Student: The target is Hemerythrin-like domain-containing protein.

Target sequence: MKMKWASEYNTGIDVIDEQHKRILDYINEIDDVKDEEDRRRIKDVLDNIIDYTQSHFTFEESLQEEADYKYRVPHKRVHDLFIKKIELYRERFEMGHTIEAELQEILAKWLINHIQHDDADYVGAVKENMMGIIREKEKKKGKNWFARFFS

Starting binder: MRFTLEELEELIFSGDVEPSQLKKKKETVKFLKKIKKNGDLTKREKVLVFFLIMQLIVQIKKIEKQIKESQ

Predicted complex (target, then binder):
Amino acid sequence: MKMKWASEYNTGIDVIDEQHKRILDYINEIDDVKDEEDRRRIKDVLDNIIDYTQSHFTFEESLQEEADYKYRVPHKRVHDLFIKKIELYRERFEMGHTIEAELQEILAKWLINHIQHDDADYVGAVKENMMGIIREKEKKKGKNWFARFFS
Amino acid sequence: MRFTLEELEELIFSGDVEPSQLKKKKETVKFLKKIKKNGDLTKREKVLVFFLIMQLIVQIKKIEKQIKESQ
Repeated sequence: MKMKWASEYNTGIDVIDEQHKRILDYINEIDDVKDEEDRRRIKDVLDNIIDYTQSHFTFEESLQEEADYKYRVPHKRVHDLFIKKIELYRERFEMGHTIEAELQEILAKWLINHIQHDDADYVGAVKENMMGIIREKEKKKGKNWFARFFS
Repeated sequence: MRFTLEELEELIFSGDVEPSQLKKKKETVKFLKKIKKNGDLTKREKVLVFFLIMQLIVQIKKIEKQIKESQ
């Protein structure tokens, strides 16, 4: 069964929220292909889930690193363990096991829990550090540094 | 167009995506691109400004979709 996006899953960083929605879309694609006898379609969906989720985690970890988020290392550990779990399911799939419905349920539940507990924690630090760059340059460069870019 | 740092932060992060804001958000993207190019930023600082730009681009796309759907 496909899971719908809900507004309470939004972190408030729009690019992260769109990436989360995209991951959920890939997870929901499992429902479209789970009864296919042609396992190439199932494999393609699994590969897309892994590729996009890894890219998203790398992007998120970069935000956390640039923001000096104090729990970056344990957050990355959570990401690494989840990728490893997905890869184990892909290995079972390649051995011929039927894993699609089980994997879809696990991924969707994990994603929402991760967003609401782990990602919500870092968003404040990221927002503050993104704006802090401009504030610090204004302080260091003196009056009107910020204003000179108006036109 | 002029704004304070506080007004900039609110524009970027309030979550407000009203069509009346489209012009201001587009101008702010141009403003941030000037800062990224000409602001004497380190590589790391340029990456963080790029994230601010991305935040606005996502909002702009949402607004443009609303306008297209209302036509």

Tutor: All structures and outcomes here are computed predictions about the interface, not measurements.

Student: What does Leu5Ala do? In the binder's first helix, Leu5 rests against the target's Ile134, Arg135 and Phe146.

Tutor: Predicted binding is much stronger, and this becomes the baseline. Ala5 touches target Arg135 and Glu138, with a backbone hydrogen bond to the latter. The binder shifts, giving up some contacts while its Leu8 reaches target Ile134 and its Lys43 forms salt bridges with Glu65 and Glu66. The smaller side chain probably allows a better seating.

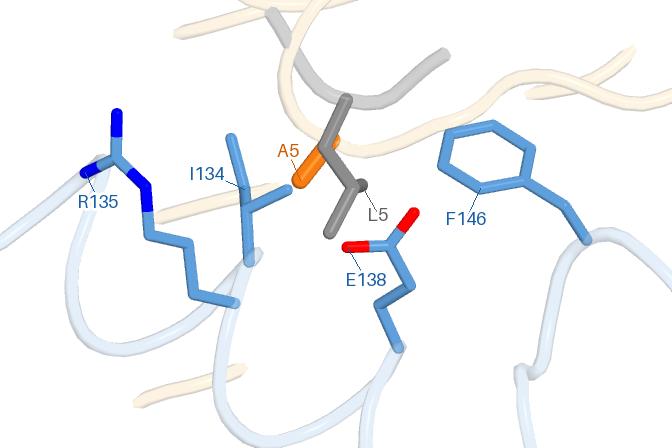
Leu5Ala near Ile134, Arg135, Glu138 and Phe146, with the old side chain gray, the new one orange and target residues blue. Each close-up shows one of several predicted models, with close polar atoms joined by dashes; the discussion ignores those that don't recur across predictions.

Student: What about Arg44Lys with Val58Thr, in the third helix? Arg44 hydrogen-bonds to target Asn129 and touches Ile133, while Val58 meets Asp14, Val15 and Glu18.

Tutor: The pair is predicted to be neutral, so the baseline stays. Lys44 keeps Ile133 but loses the hydrogen bond. Thr58 keeps all three neighbors, probably because it shares valine's branched shape.

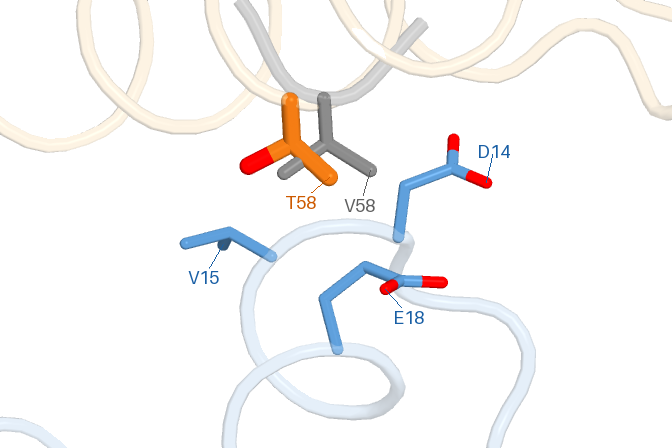
Val58Thr beside target Asp14, Val15 and Glu18.

Student: And Leu8Phe? Leu8, in the first helix, leans on target Ile134.

Tutor: Predicted affinity hardly moves, and the edit is left out. The ring adds target Phe149, but binder Lys43 loses its salt bridge to Glu66, which may offset the gain.

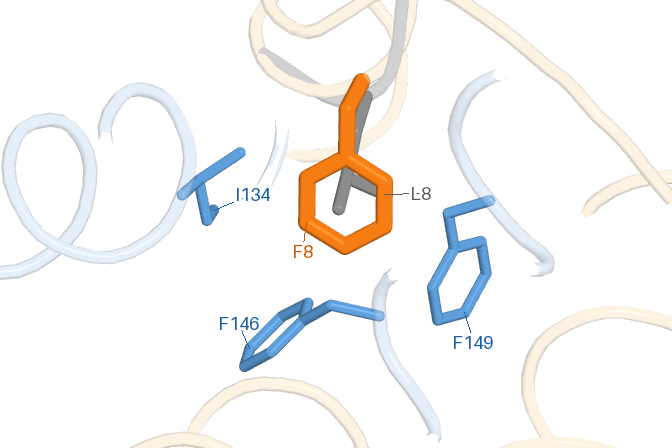
Leu8Phe with target Ile134, Phe146 and Phe149.

Student: How do Phe51Glu and Lys62Gly fare in the third helix? Phe51 sits against target Ile13, Val15, Leu63 and Met130, and Lys62 forms a salt bridge with Asp14.

Tutor: Predicted binding is far weaker, with no reliable placement of the binder. Glutamate brings charge to a hydrophobic patch, while glycine removes a salt bridge and can loosen a helix. Either could be responsible.

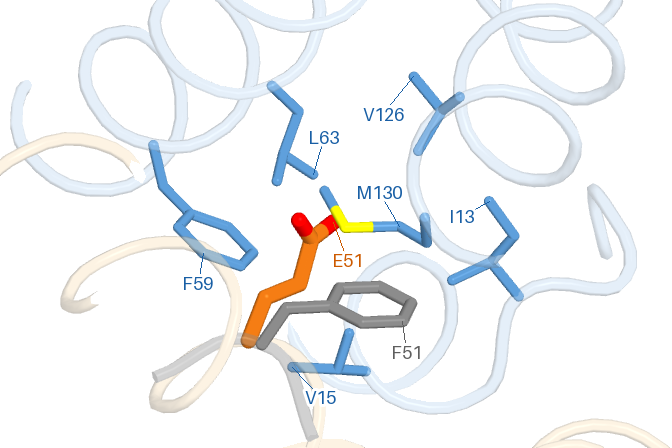
Phe51Glu overlaid on the baseline pose, near target Ile13, Val15, Leu63 and Met130.

Student: What happens with Gln55Asn? On the same helix, Gln55 hydrogen-bonds to the backbone of target Asp14 and Val15, and also bonds to and packs against Asp14 itself.

Tutor: Predicted affinity falls, so Gln55 stays. Asn55 keeps the backbone bonds and touches Val15, but loses the other Asp14 contacts. Its shorter reach may be a cost in this setting.

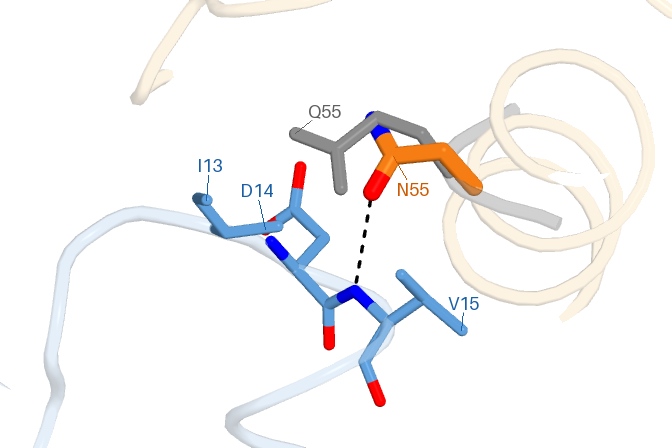
Gln55Asn beside target Ile13, Asp14 and Val15.

Student: And Leu48Tyr? Leu48, also in the third helix, nestles against target Met130, Ile133 and Ile134.

Tutor: It is predicted to be strongly deleterious, and no dependable complex emerges. The larger ring may be hard to accommodate in this baseline, though there are no contacts to confirm that.

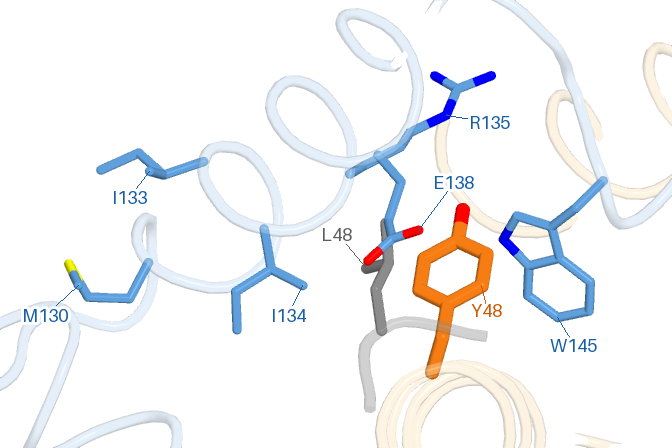
Leu48Tyr with target Met130, Ile133, Ile134 and Trp145.

Student: What of its neighbor, with Val49Phe? Val49 touches target Trp145.

Tutor: Predicted affinity drops sharply. Phe49 meets Ile134 instead and the binder moves. Its Arg44 trades target Asn129 for Glu66, and its Lys43 loses both salt bridges. The added bulk probably forces the rearrangement.

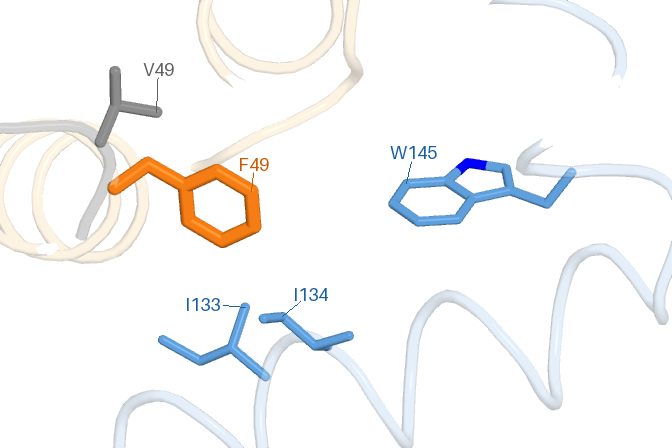
Val49Phe near target Ile133, Ile134 and Trp145.

Student: What does Met1Leu do at the binder's tip, where Met1 only grazes target Phe150?

Tutor: Predicted binding is about the same, and the baseline stands. Leu1 brushes target Arg148 and Phe149, probably too lightly to matter.

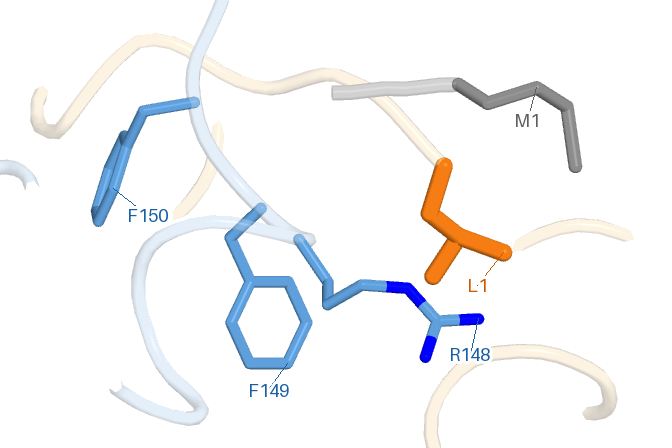
Met1Leu near target Arg148, Phe149 and Phe150.

Student: How about Ala5Tyr with Val47Ser? Ala5 lies against target Arg135 and Glu138, and Val47, in the third helix, against Glu66.

Tutor: Together they are predicted to be very deleterious, leaving the binder's position uncertain. Tyrosine may crowd a spot where alanine outdoes leucine, and serine offers less packing surface, but their effects cannot be separated.

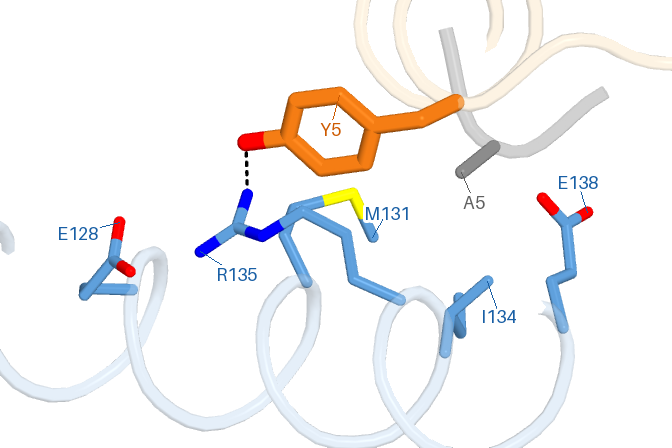
Ala5Tyr with target Met131, Ile134, Arg135 and Glu138.

Student: Suppose Met1Leu is paired with Leu32Phe? Met1 skims target Phe150, and Leu32, in the second helix, contacts Trp145.

Tutor: Predicted affinity rises, and both edits join the baseline. Phe32 lies against target Phe146, while Leu1 just brushes Phe149, and binder Lys43 loses its bridge to Glu66. Since Met1Leu alone is neutral, the gain probably comes from Phe32, whose ring suits this aromatic stretch.

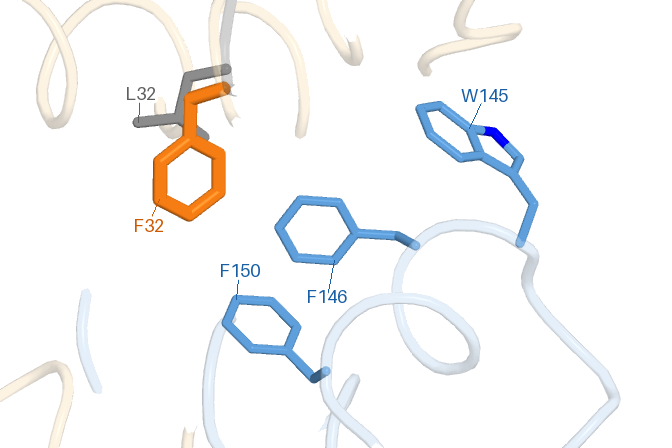
Leu32Phe among target Trp145, Phe146 and Phe150.

Student: And Gly39Glu? Gly39, in the loop before the third helix, scarcely reaches target Trp145.

Tutor: The edit is predicted to be neutral and is not kept. Glu39 packs against Trp145 and forms a salt bridge with target Arg148. Those contacts bring no clear gain, perhaps because water competes for the charges.

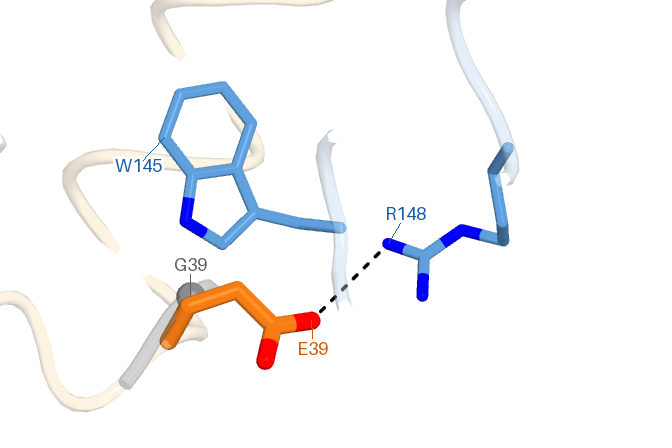
Gly39Glu beside target Trp145 and Arg148.

Student: What does Leu48Tyr do on the current baseline? Leu48 still touches target Met130, Ile133 and Ile134.

Tutor: Here predicted binding is stronger, and Tyr48 is carried forward. It packs against target Glu66 and Met130 and hydrogen-bonds to Asn129, while binder Lys43 regains Glu66. A ring with a polar tip seems to suit this mixed surface. The baseline differs only by Leu1 and Phe32, and the contacts don't explain why that reverses the outcome.

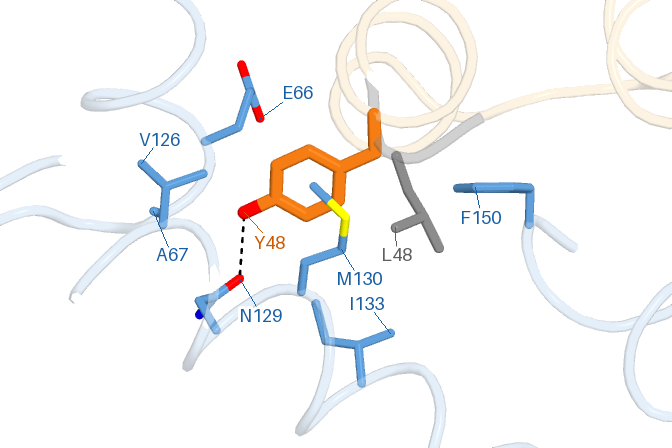
Leu48Tyr with target Glu66, Asn129, Met130 and Ile133.

Student: How does Gln55His fare? Gln55 still holds target Asp14 and the backbone of Val15.

Tutor: Predicted affinity falls steeply, and no trustworthy pose remains. A rigid ring probably cannot reproduce the hydrogen bonds that an amide makes to this backbone.

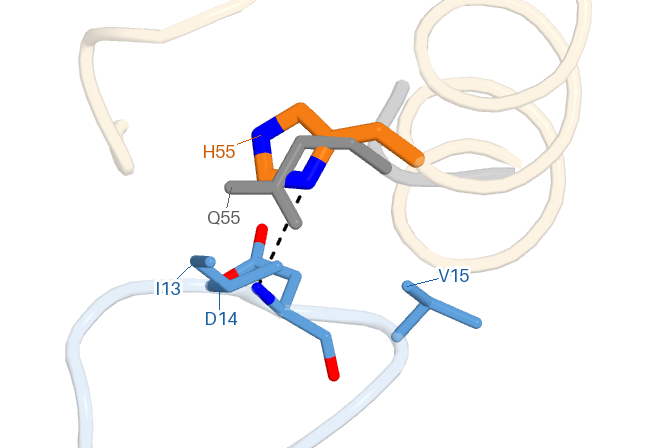
Gln55His near target Ile13, Asp14 and Val15.

Student: What about Phe13Leu with Phe32Ala? Binder Phe13, in the first helix, covers target Ile13, Lys127 and Met131. Phe32 has no consistent target contact in this baseline.

Tutor: Predicted binding is much weaker, without a credible docking position. Leucine may cover that patch less well, and alanine may undermine the binder's own packing. Neither can be singled out.

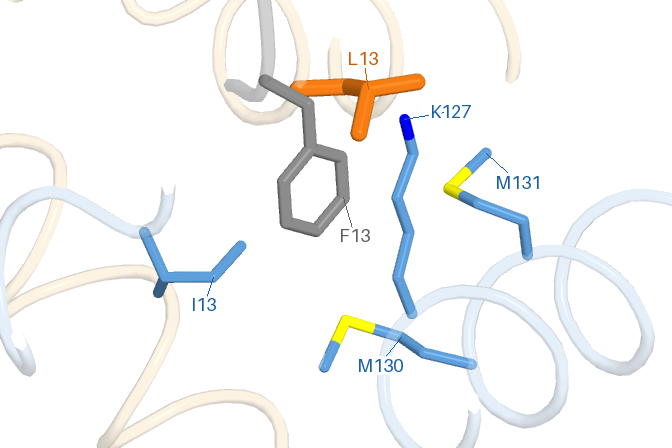
Phe13Leu overlaid on the baseline pose, with target Ile13, Lys127, Met130 and Met131.

Student: And Ile12Asn? Ile12, in the first helix, makes only glancing contact with target Asp14.

Tutor: The change is predicted to be severely deleterious, with no reliable complex. So faint a contact doesn't explain that. Ile12 may help hold the binder's helices together, a job that polar asparagine would do poorly.

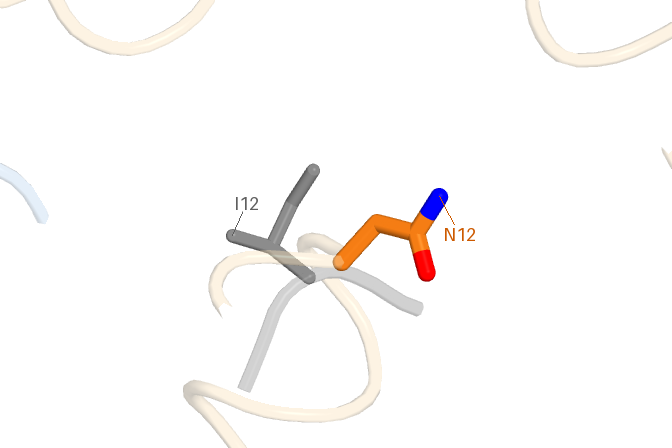
Ile12Asn, with no target residue close enough to draw.

Student: What if Leu8Phe and Gln55Asn come together? Leu8 now touches target Ile134 and Trp145, and Gln55 bonds to Asp14 and the Val15 backbone.

Tutor: The combination is predicted to be beneficial and becomes the baseline. Phe8 adds target Phe146, while Asn55 keeps both backbone bonds and shifts its packing from Asp14 to Val15. Binder Leu1 also reaches target Phe146, and Phe13 reaches Met130. Neither edit helps alone on the earlier baseline, so the gain may depend on their pairing or on the intervening edits.

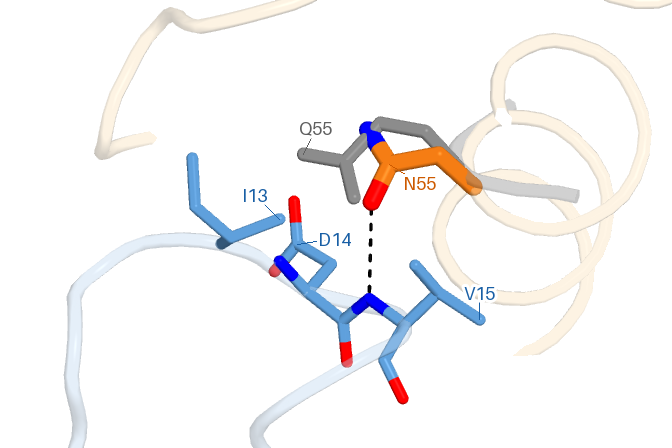
Gln55Asn with target Ile13, Asp14 and Val15.

Student: What does Tyr48Lys do? Tyr48 lies against target Leu63, Glu66 and Met130 and hydrogen-bonds to Asn129.

Tutor: Predicted affinity falls a long way, so Tyr48 stays. Lys48 touches only Asn129, with no salt bridge to Glu66. The binder shifts, and its Leu1 and Phe3 lose target Phe146. A flexible, charged chain probably cannot replace the packing against Met130 that leucine and tyrosine can supply.

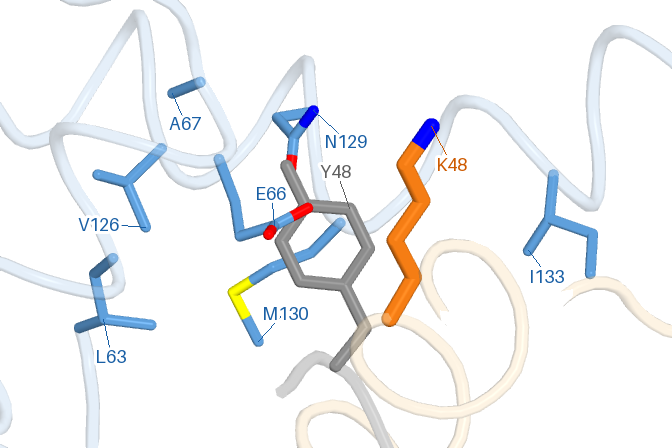
Tyr48Lys near target Leu63, Glu66, Asn129 and Met130.

Student: Which design is best overall?

Tutor: The one carrying Met1Leu, Leu5Ala, Leu8Phe, Leu32Phe, Leu48Tyr and Gln55Asn. Its interface is confidently modelled, and its predicted binding is far stronger than that of the starting binder.

Final sequence: LRFTAEEFEELIFSGDVEPSQLKKKKETVKFFKKIKKNGDLTKREKVYVFFLIMNLIVQIKKIEKQIKESQ

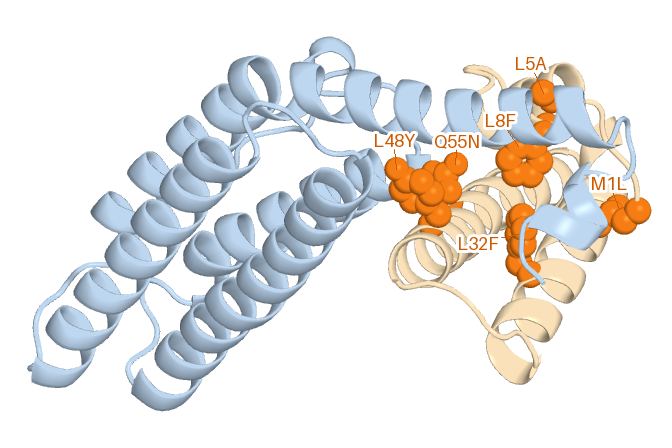
The final complex, with the target pale blue, the binder pale orange and the changed side chains as orange spheres.

Student: So what does this target want from a binder?

Tutor: The predictions favor hydrophobic coverage of two regions. Binder Phe13, Tyr48 and Phe51 gather around target Met130, with Phe51 extending to Ile13, Val15, Phe59 and Leu63. Binder Phe3, Phe8 and Phe32 meet the aromatic stretch of Trp145, Phe146 and Phe150. Position 5 does best small, as alanine.

At the edges, they favor an amide at binder position 55 for the backbone of target Asp14 and Val15. The best design also pairs its Lys43, Arg44 and Lys62 with acidic target residues, and its Glu9 with Lys127 and Arg135, though an extra salt bridge need not help.

They disfavor phenylalanine at 49, lysine at 48, histidine at 55 and asparagine at 12. Bulk at 5, charge at 51 and smaller residues at 13 and 32 are suspect, though seen only in paired edits. Tyr48 and Asn55 are favored only in the later designs, so judge each alongside the rest of the binder.